Designing a minibinder for an IS21-like transposase protein

The target is the transposase for insertion sequence element IS21-like C-terminal domain-containing protein from Sphingomonadaceae.

Target sequence: MERPVLQPILAPFDGFHESEHAVTGTCLISFDRNRYSVMSRAARRTVQVRAYAGRIVIRCGEEIVGEHERHFGRNRTIYDPWHYLPVLAHKPGALRNGAPFQDWELPPSLHRLRRRLGHGDEADRRFVRVLSAVLTDGWSRSRRRCAKRWRAERSATT

Starting binder sequence: MKFKAGGREFEVVAMIPRKEGGNIFYVLIILELKTEEFYLVSEVTEKPEEEEEMKRRLLKLFKEEIFQ

Structure prediction before any mutation:
């Protein structure tokens, strides 16, 4: 009697445990003595944290709203600055002074773009628009995408 | 890096990778110099790619899509 050949297990089993956490109004969850950011749309909701040996994956419903390298110290706040862009678009000074952005290591070319756009609140809004487009349109789950064209908009006075 | 295509001038602003859920998302940001318009070109992979190779791939995709 012949049977279909079973495919081998090609990856090791990656064990995890899962727990529920409330998200603060500042887009943070507390896990294992540290705080981790999530996407701002998950603020004040309940999320599920899957904790692996070296990373955590945070879900709100079926959507991943955060993924971090797991930290085992205590009293650290681990930010992903991309999580805060949607909330901070109308708070332009926060990009300069907000805790999630203080140690944000951008590629040198993005630093040059920021300088090209200038200083002040309008320039920060324009830069945030570029980064938001990266977040919402550029990092697409489609295999290949030529995303939309757009201009960095100025504040309209007329 | 500046380049010309179709009589227009462009600059590659940045390529930004992001790891999520077993995938690596790459986005290339391109600025057209005369119009100041931005373009995004992206691809998702399951394996890390060499930076210059990924830039070449995304630039090829940009040229194929924008000049069709």
């Amino acid at each position: 009697m012949e049977r279909p050949v079973l495919q081998p297990i090609l990856a090791p089993f990656d064990g995890f445990h899962e727990s529920e956490h409330a998200v603060t109004g500042t887009c943070l969850i507390s896990f294992d003595r540290n705080r981790y950011s999530v996407m701002s749309r998950a603020a004040r909701r309940t999320v599920q944290v899957r904790a692996y040996a070296g990373r955590i994956v945070i879900r709100c419903g079926e959507e991943i709203v955060g993924e971090h390298e797991r930290h085992f110290g205590r009293n650290r706040t681990i930010y992903d600055p991309w999580h805060y862009l949607p909330v901070l678009a109308h708070k332009p000074g926060a990009l300069r002074n907000g805790a999630p952005f203080q140690d944000w290591e951008l590629p040198p070319s993005l630093h040059r773009l920021r300088r090209r756009l200038g200083h002040g609140d309008e320039a920060d809004r324009r830069f945030v628009r570029v980064l938001s487009a990266v977040l919402t349109d550029g990092w697409s789950r489609s295999r290949r995408r030529c995303a939309k064209r757009w201009r960095a908009e100025r504040s309209a006075t007329t | 890096m500046k380049f010309k295509a179709g009589g227009r001038e462009f600059e590659v602003v940045a390529m930004i990778p992001r790891k999520e859920g077993g995938n690596i998302f790459y986005v290339l940001i391109i600025l057209e110099l005369k119009t100041e318009e931005f373009y995004l070109v992206s691809e998702v992979t399951e394996k890390p790619e060499e930076e210059e190779e990924m830039k070449r791939r995304l630039l090829k995709l940009f040229k194929e899509e924008i000049f069709q």

All structures and effects described here are a structural model's predictions, unverified by measurement.

With the starting binder as the template, what do E37D in strand 4 and L61Q in the helix do?

Result: Predicted binding is greatly reduced. In the template, E37 forms salt bridges with target R149 and R151, and L61 rests against target R144. Aspartate keeps the charge but may lack the reach. The candidate cannot be placed reliably, and the two effects are not separable here.

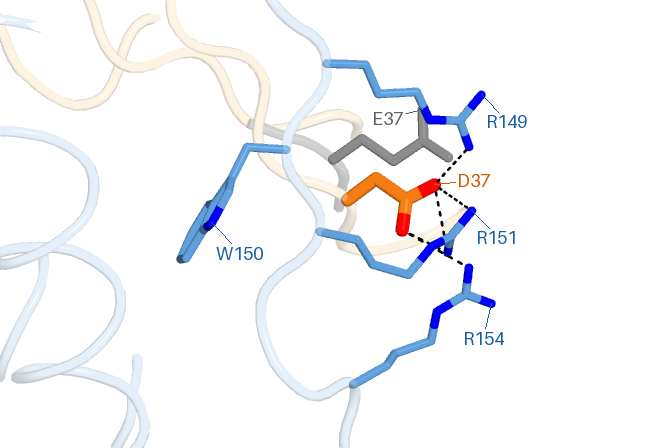
E37D beside target R149 and R151, with the old side chain gray, the new one orange and target residues blue. Here and below, any dashes link polar atoms that lie close in one sampled model; only those that persist from model to model count as bonds in the text.

How does the template respond to I29T in strand 3 with V41F in strand 4?

Result: The pair is strongly disfavored by the calculation, leaving no dependable complex. Threonine brings a polar group to where I29 meets target V134, while phenylalanine adds bulk where V41 grazes target R145 and A147. Either could be responsible.

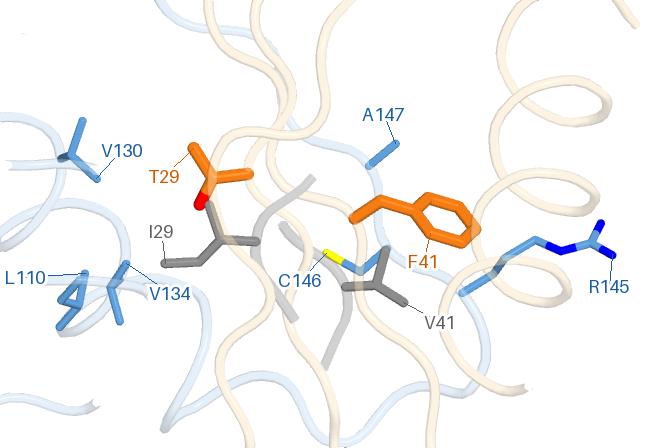
I29T and V41F with target V134, R145 and A147.

What happens with I16L, in strand 2?

Result: The candidate outperforms the template in silico and replaces it. Leucine keeps isoleucine's contacts with target L110, V134 and W139, including a backbone hydrogen bond to W139, but leaves W82. Elsewhere, binder L31 reaches target R116 and binder L40 loses target W150. Branching farther from the backbone may suit this hydrophobic patch.

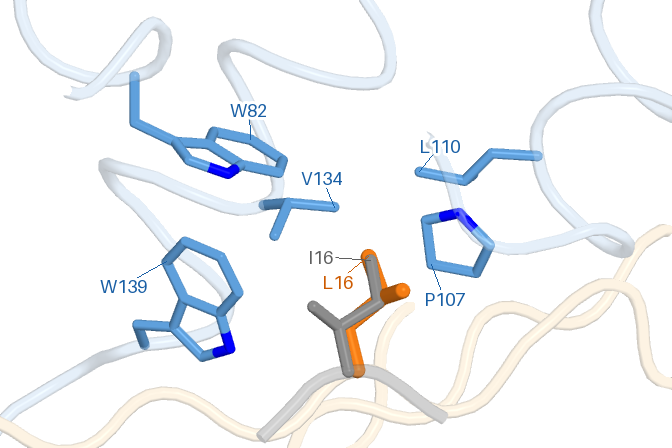
I16L among target W82, L110, V134 and W139.

What is the effect of N23E, in strand 3?

Result: Predicted binding is essentially unchanged, so the template stays. Asparagine only brushes target R141, whereas glutamate forms salt bridges with R141 and R144, and binder E20 also pairs with R141. The cost of taking charges out of water may offset these new pairs.

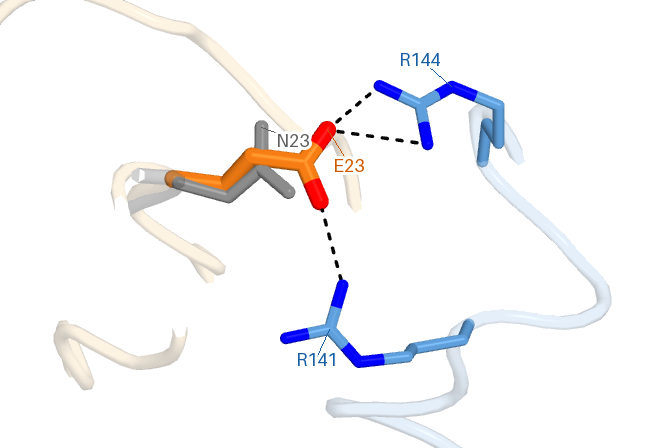
N23E with target R141 and R144.

How does M15Q, in strand 2, fare?

Result: It is predicted to be deleterious. M15 has no lasting target contact, and Q15 gains a backbone hydrogen bond to target S109. However, binder L16 and V27 lose their packing against target W139, and L31 leaves target R116. That rearrangement may cost more than the new contacts return.

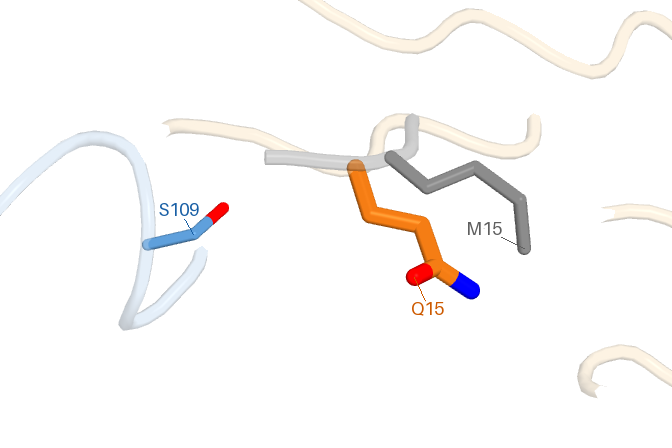
M15Q beside target S109.

What follows from S42G, in strand 4?

Result: A large predicted loss follows, and the binder's placement becomes uncertain. In the starting complex, serine sits against target G138 and hydrogen-bonds to its backbone. Glycine removes the side chain and may also loosen the strand.

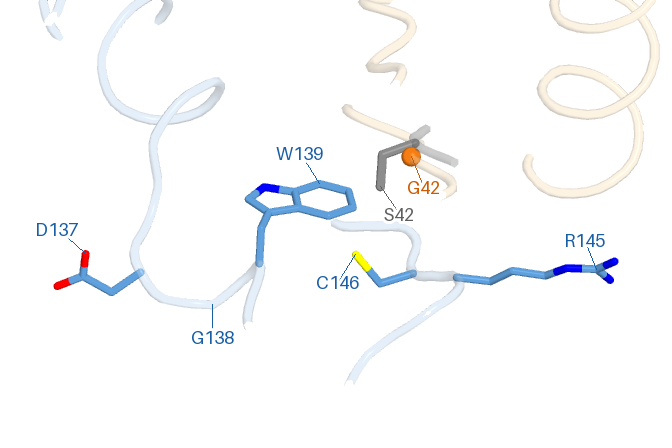
S42G near target D137, G138 and W139.

What do R8Y and E11F, both in strand 2, do together?

Result: The candidate underperforms badly in silico. Position 8 stays clear of the target with either residue. E11 forms a salt bridge with target R116, while F11 finds no steady partner. The missing charge pair is a plausible cause, though R8Y could act through the binder's fold.

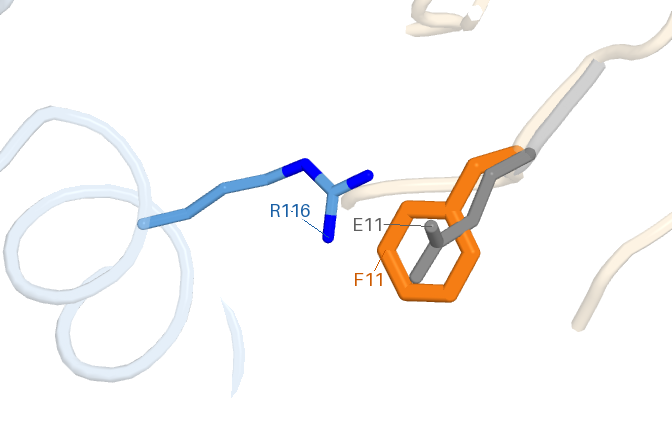
E11F beside target R116.

How do E20D in strand 2 and Y26F in strand 3 compare with the template?

Result: Predicted binding is sharply reduced. E20 lies against target I64; the shorter aspartate pairs with target R141 but approaches the like-charged target E67. F26 loses tyrosine's faint touch on target G138 and W139. Binder L16 also loses target W139, and binder R18 its salt bridge with target D80. Repulsion may contribute, but neither substitution is isolated.

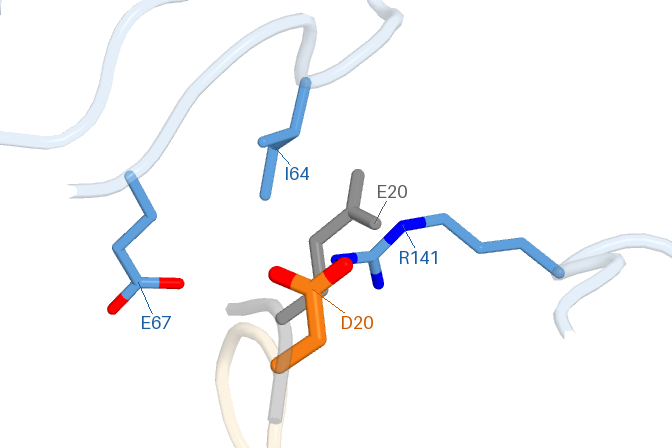
E20D with target I64, E67 and R141.

What about two valines in strand 2, E11V and L16V?

Result: They are strongly disfavored by the calculation, with no trustworthy binding arrangement. V11 cannot form glutamate's salt bridge with target R116, and V16 may be too short to fill leucine's place among target L110, V134 and W139.

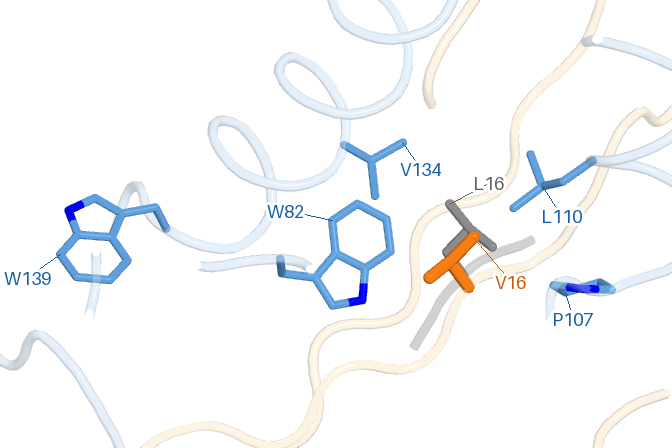
L16V among target L110, V134 and W139.

What comes of V13R in strand 2 with E43F in strand 4?

Result: The pair is predicted to be highly deleterious, and the complex is unresolved. V13 nestles against target L113, so arginine would bring positive charge to a hydrophobic spot near target R116. E43 has no consistent target contact, and the share due to E43F is unknown.

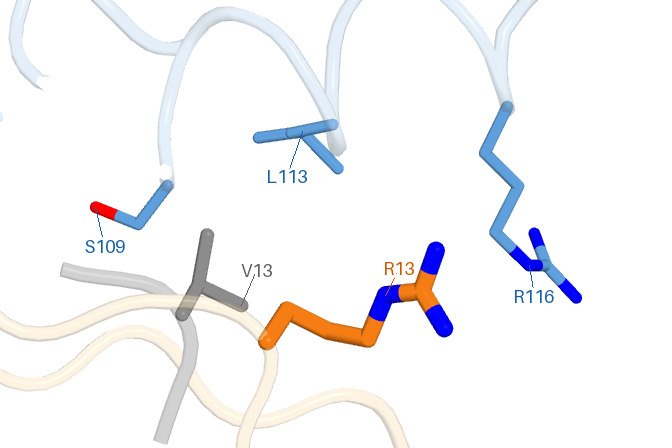
V13R near target L113 and R116.

How does the binder take Y26I in strand 3 with L40I in strand 4?

Result: This is a large predicted loss. I40 retains leucine's contact with target A133 and its backbone hydrogen bond with K148, but misses V134. I26 loses tyrosine's marginal contacts, and binder L31 leaves target R116, while E20 and F38 gain partners. These modest shifts do not clearly explain so large a drop.

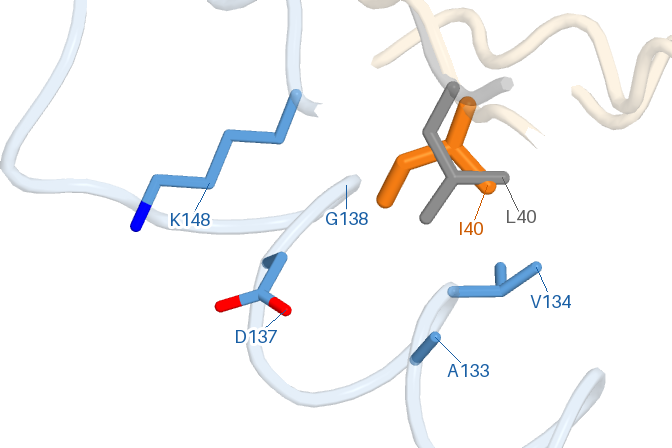
L40I with target A133, V134 and K148.

What happens when N23E in strand 3 is combined with L61Q in the helix?

Result: Predicted binding is improved, and this candidate becomes the template. E23 forms a salt bridge with target R141, while Q61 gives up leucine's glancing contacts with target R144 and R145. Since N23E alone is neutral, L61Q makes the difference, by itself or in concert with it. Contacts do not show why, though a polar residue may suit a largely exposed position. This also casts suspicion on E37D in the first candidate.

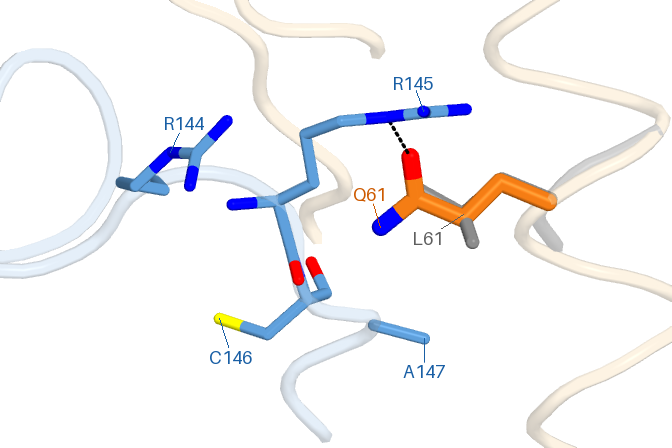
L61Q near target R144 and R145.

What does E20S do to strand 2?

Result: It is heavily disfavored by the calculation, and no credible complex emerges. Serine drops the charge and most of the side chain that lies against target I64. Together with the E20D candidate, this suggests that length matters here.

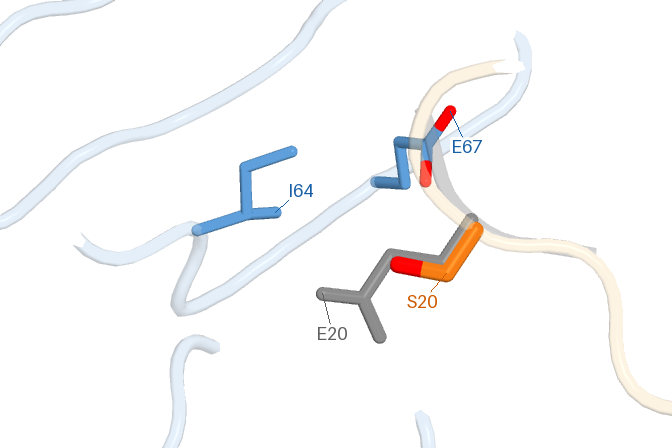
E20S beside target I64 and E67.

How do L31D in strand 3 and E37W in strand 4 perform?

Result: They fall far short of the template in silico, with no settled position on the target. Tryptophan cannot maintain E37's salt bridges to target R149 and R151. L31 only skims target R116, but a charged aspartate might disturb the binder's own packing.

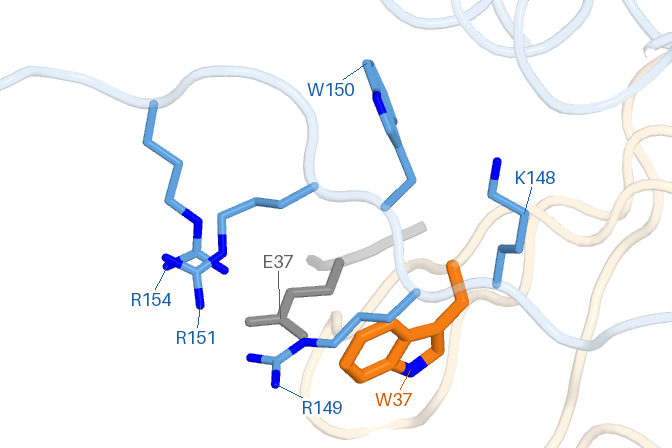
E37W, laid onto the template's pose, with target R149 and R151.

What is the effect of E37K in strand 4 with F62E in the helix?

Result: Predicted binding drops steeply, and the docking is unreliable. Lysine would face target R149 and R151 with a like charge. F62 makes only slight contact with target A147, but replacing it with glutamate could weaken the binder's core.

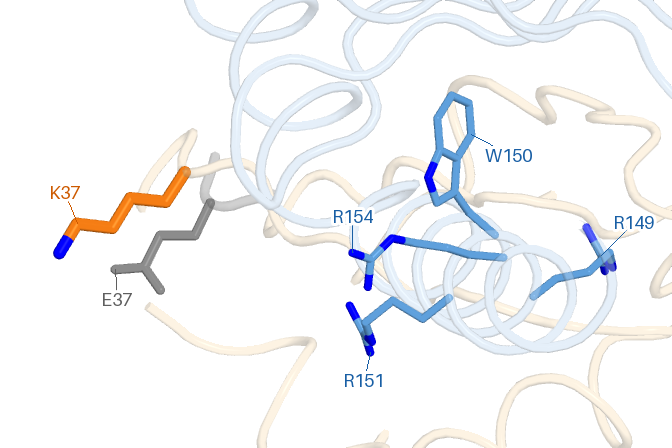
E37K facing target R149 and R151.

What does G21M do in the loop between strands 2 and 3?

Result: It brings a large predicted loss and an ill-defined complex. G21 makes a backbone hydrogen bond to target E67. Methionine could crowd that approach or resist a turn that glycine adopts easily.

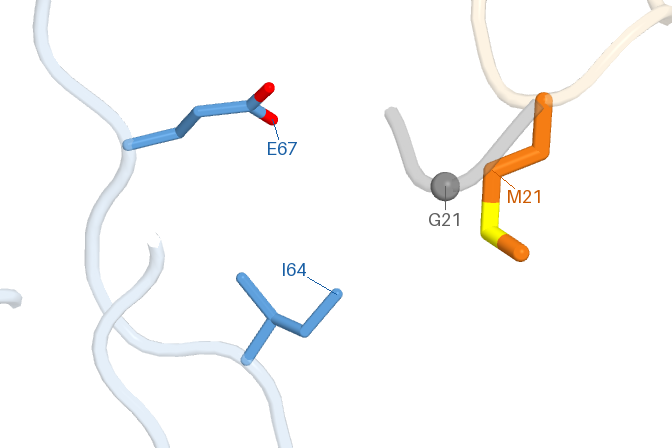
G21M near target I64 and E67.

How does R18Y, in strand 2, turn out?

Result: It is predicted to be severely deleterious, with no convincing placement. Arginine forms a salt bridge with target D80 while lying against target W82 and W139. Tyrosine could meet the rings but cannot supply the charge.

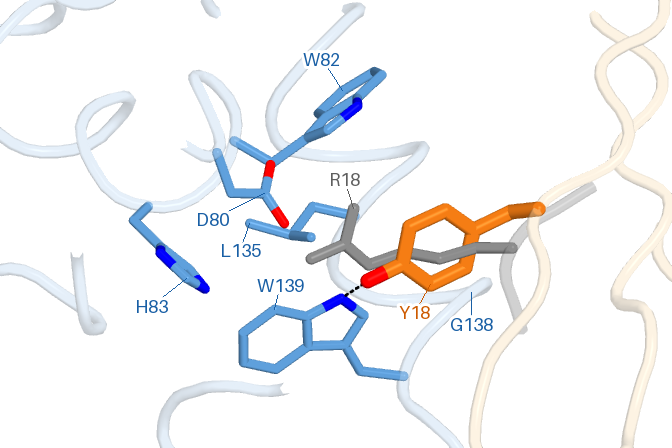
R18Y with target D80, W82 and W139.

What happens with E20D in strand 2 and E23F in strand 3?

Result: The candidate underperforms by a wide margin in silico and cannot be docked with confidence. Aspartate shortens the side chain that reaches target I64, and phenylalanine forfeits the salt bridge with target R141. Both may contribute.

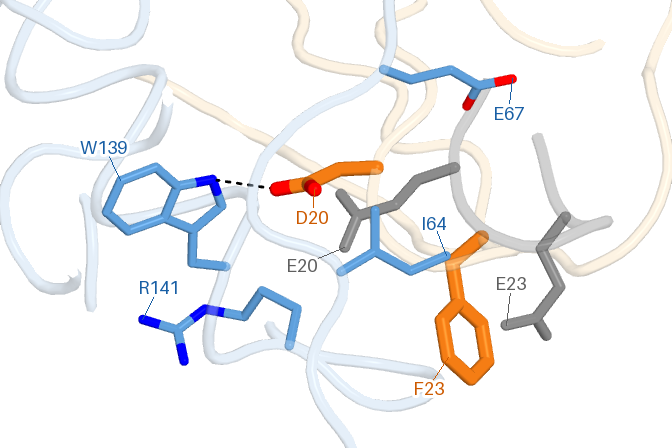
E20D and E23F with target I64, E67 and R141.

What do V27K in strand 3 and Q61L in the helix do?

Result: Predicted binding is greatly reduced, and the binder's position is unclear. Q61L restores a leucine tolerated alongside E23 earlier, so V27K is the likely main cause. Valine fits against target V134, G138 and W139, where lysine would probably bury a charge.

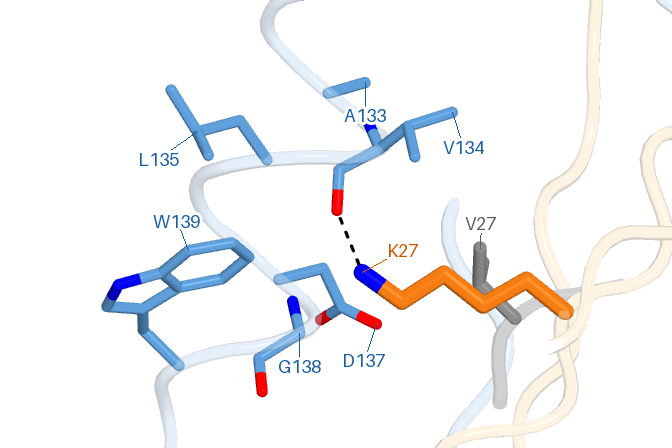
V27K among target V134, G138 and W139.

The best design carries I16L, N23E and L61Q. It far outperforms the starting binder in silico, with a confidently predicted interface.

Final binder sequence: MKFKAGGREFEVVAMLPRKEGGEIFYVLIILELKTEEFYLVSEVTEKPEEEEEMKRRLLKQFKEEIFQ

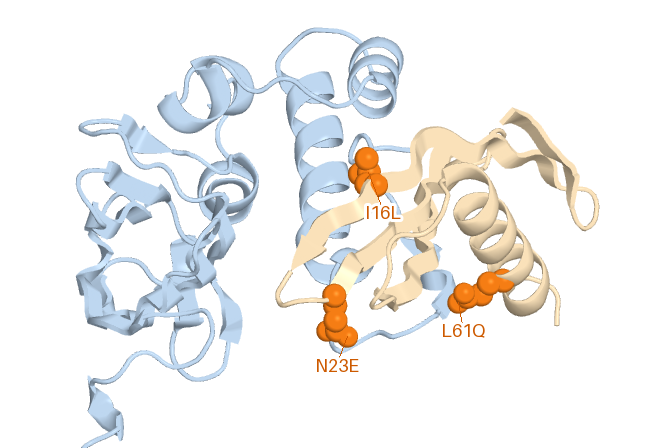
The final complex, with the target pale blue, the binder pale orange and side chains that differ from the start as orange spheres.

The predictions favor a hydrophobic center on the binder's strands. Leucine is preferred to isoleucine at binder position 16, joining V27 and I29 around target V134. Binder V13 and F38 cover target L113, F25 meets target W139, and L40 meets target A133, although F25 and F38 are never varied.

Around this center, the predictions favor complementary charges: binder E11 with target R116, R18 with target D80, E37 with target R149 and R151, and E23 with target R141, here accompanied by a polar Q61. They also favor a long glutamate at binder position 20, glycine at 21 and serine at 42.

The changes to avoid, by the same predictions, are charges in the hydrophobic center, shortened or lost partners for the target's charged residues, bulk at position 21, and substitutions such as M15Q that pull the binder off target W139. Evidence from paired substitutions is less certain than that from single ones.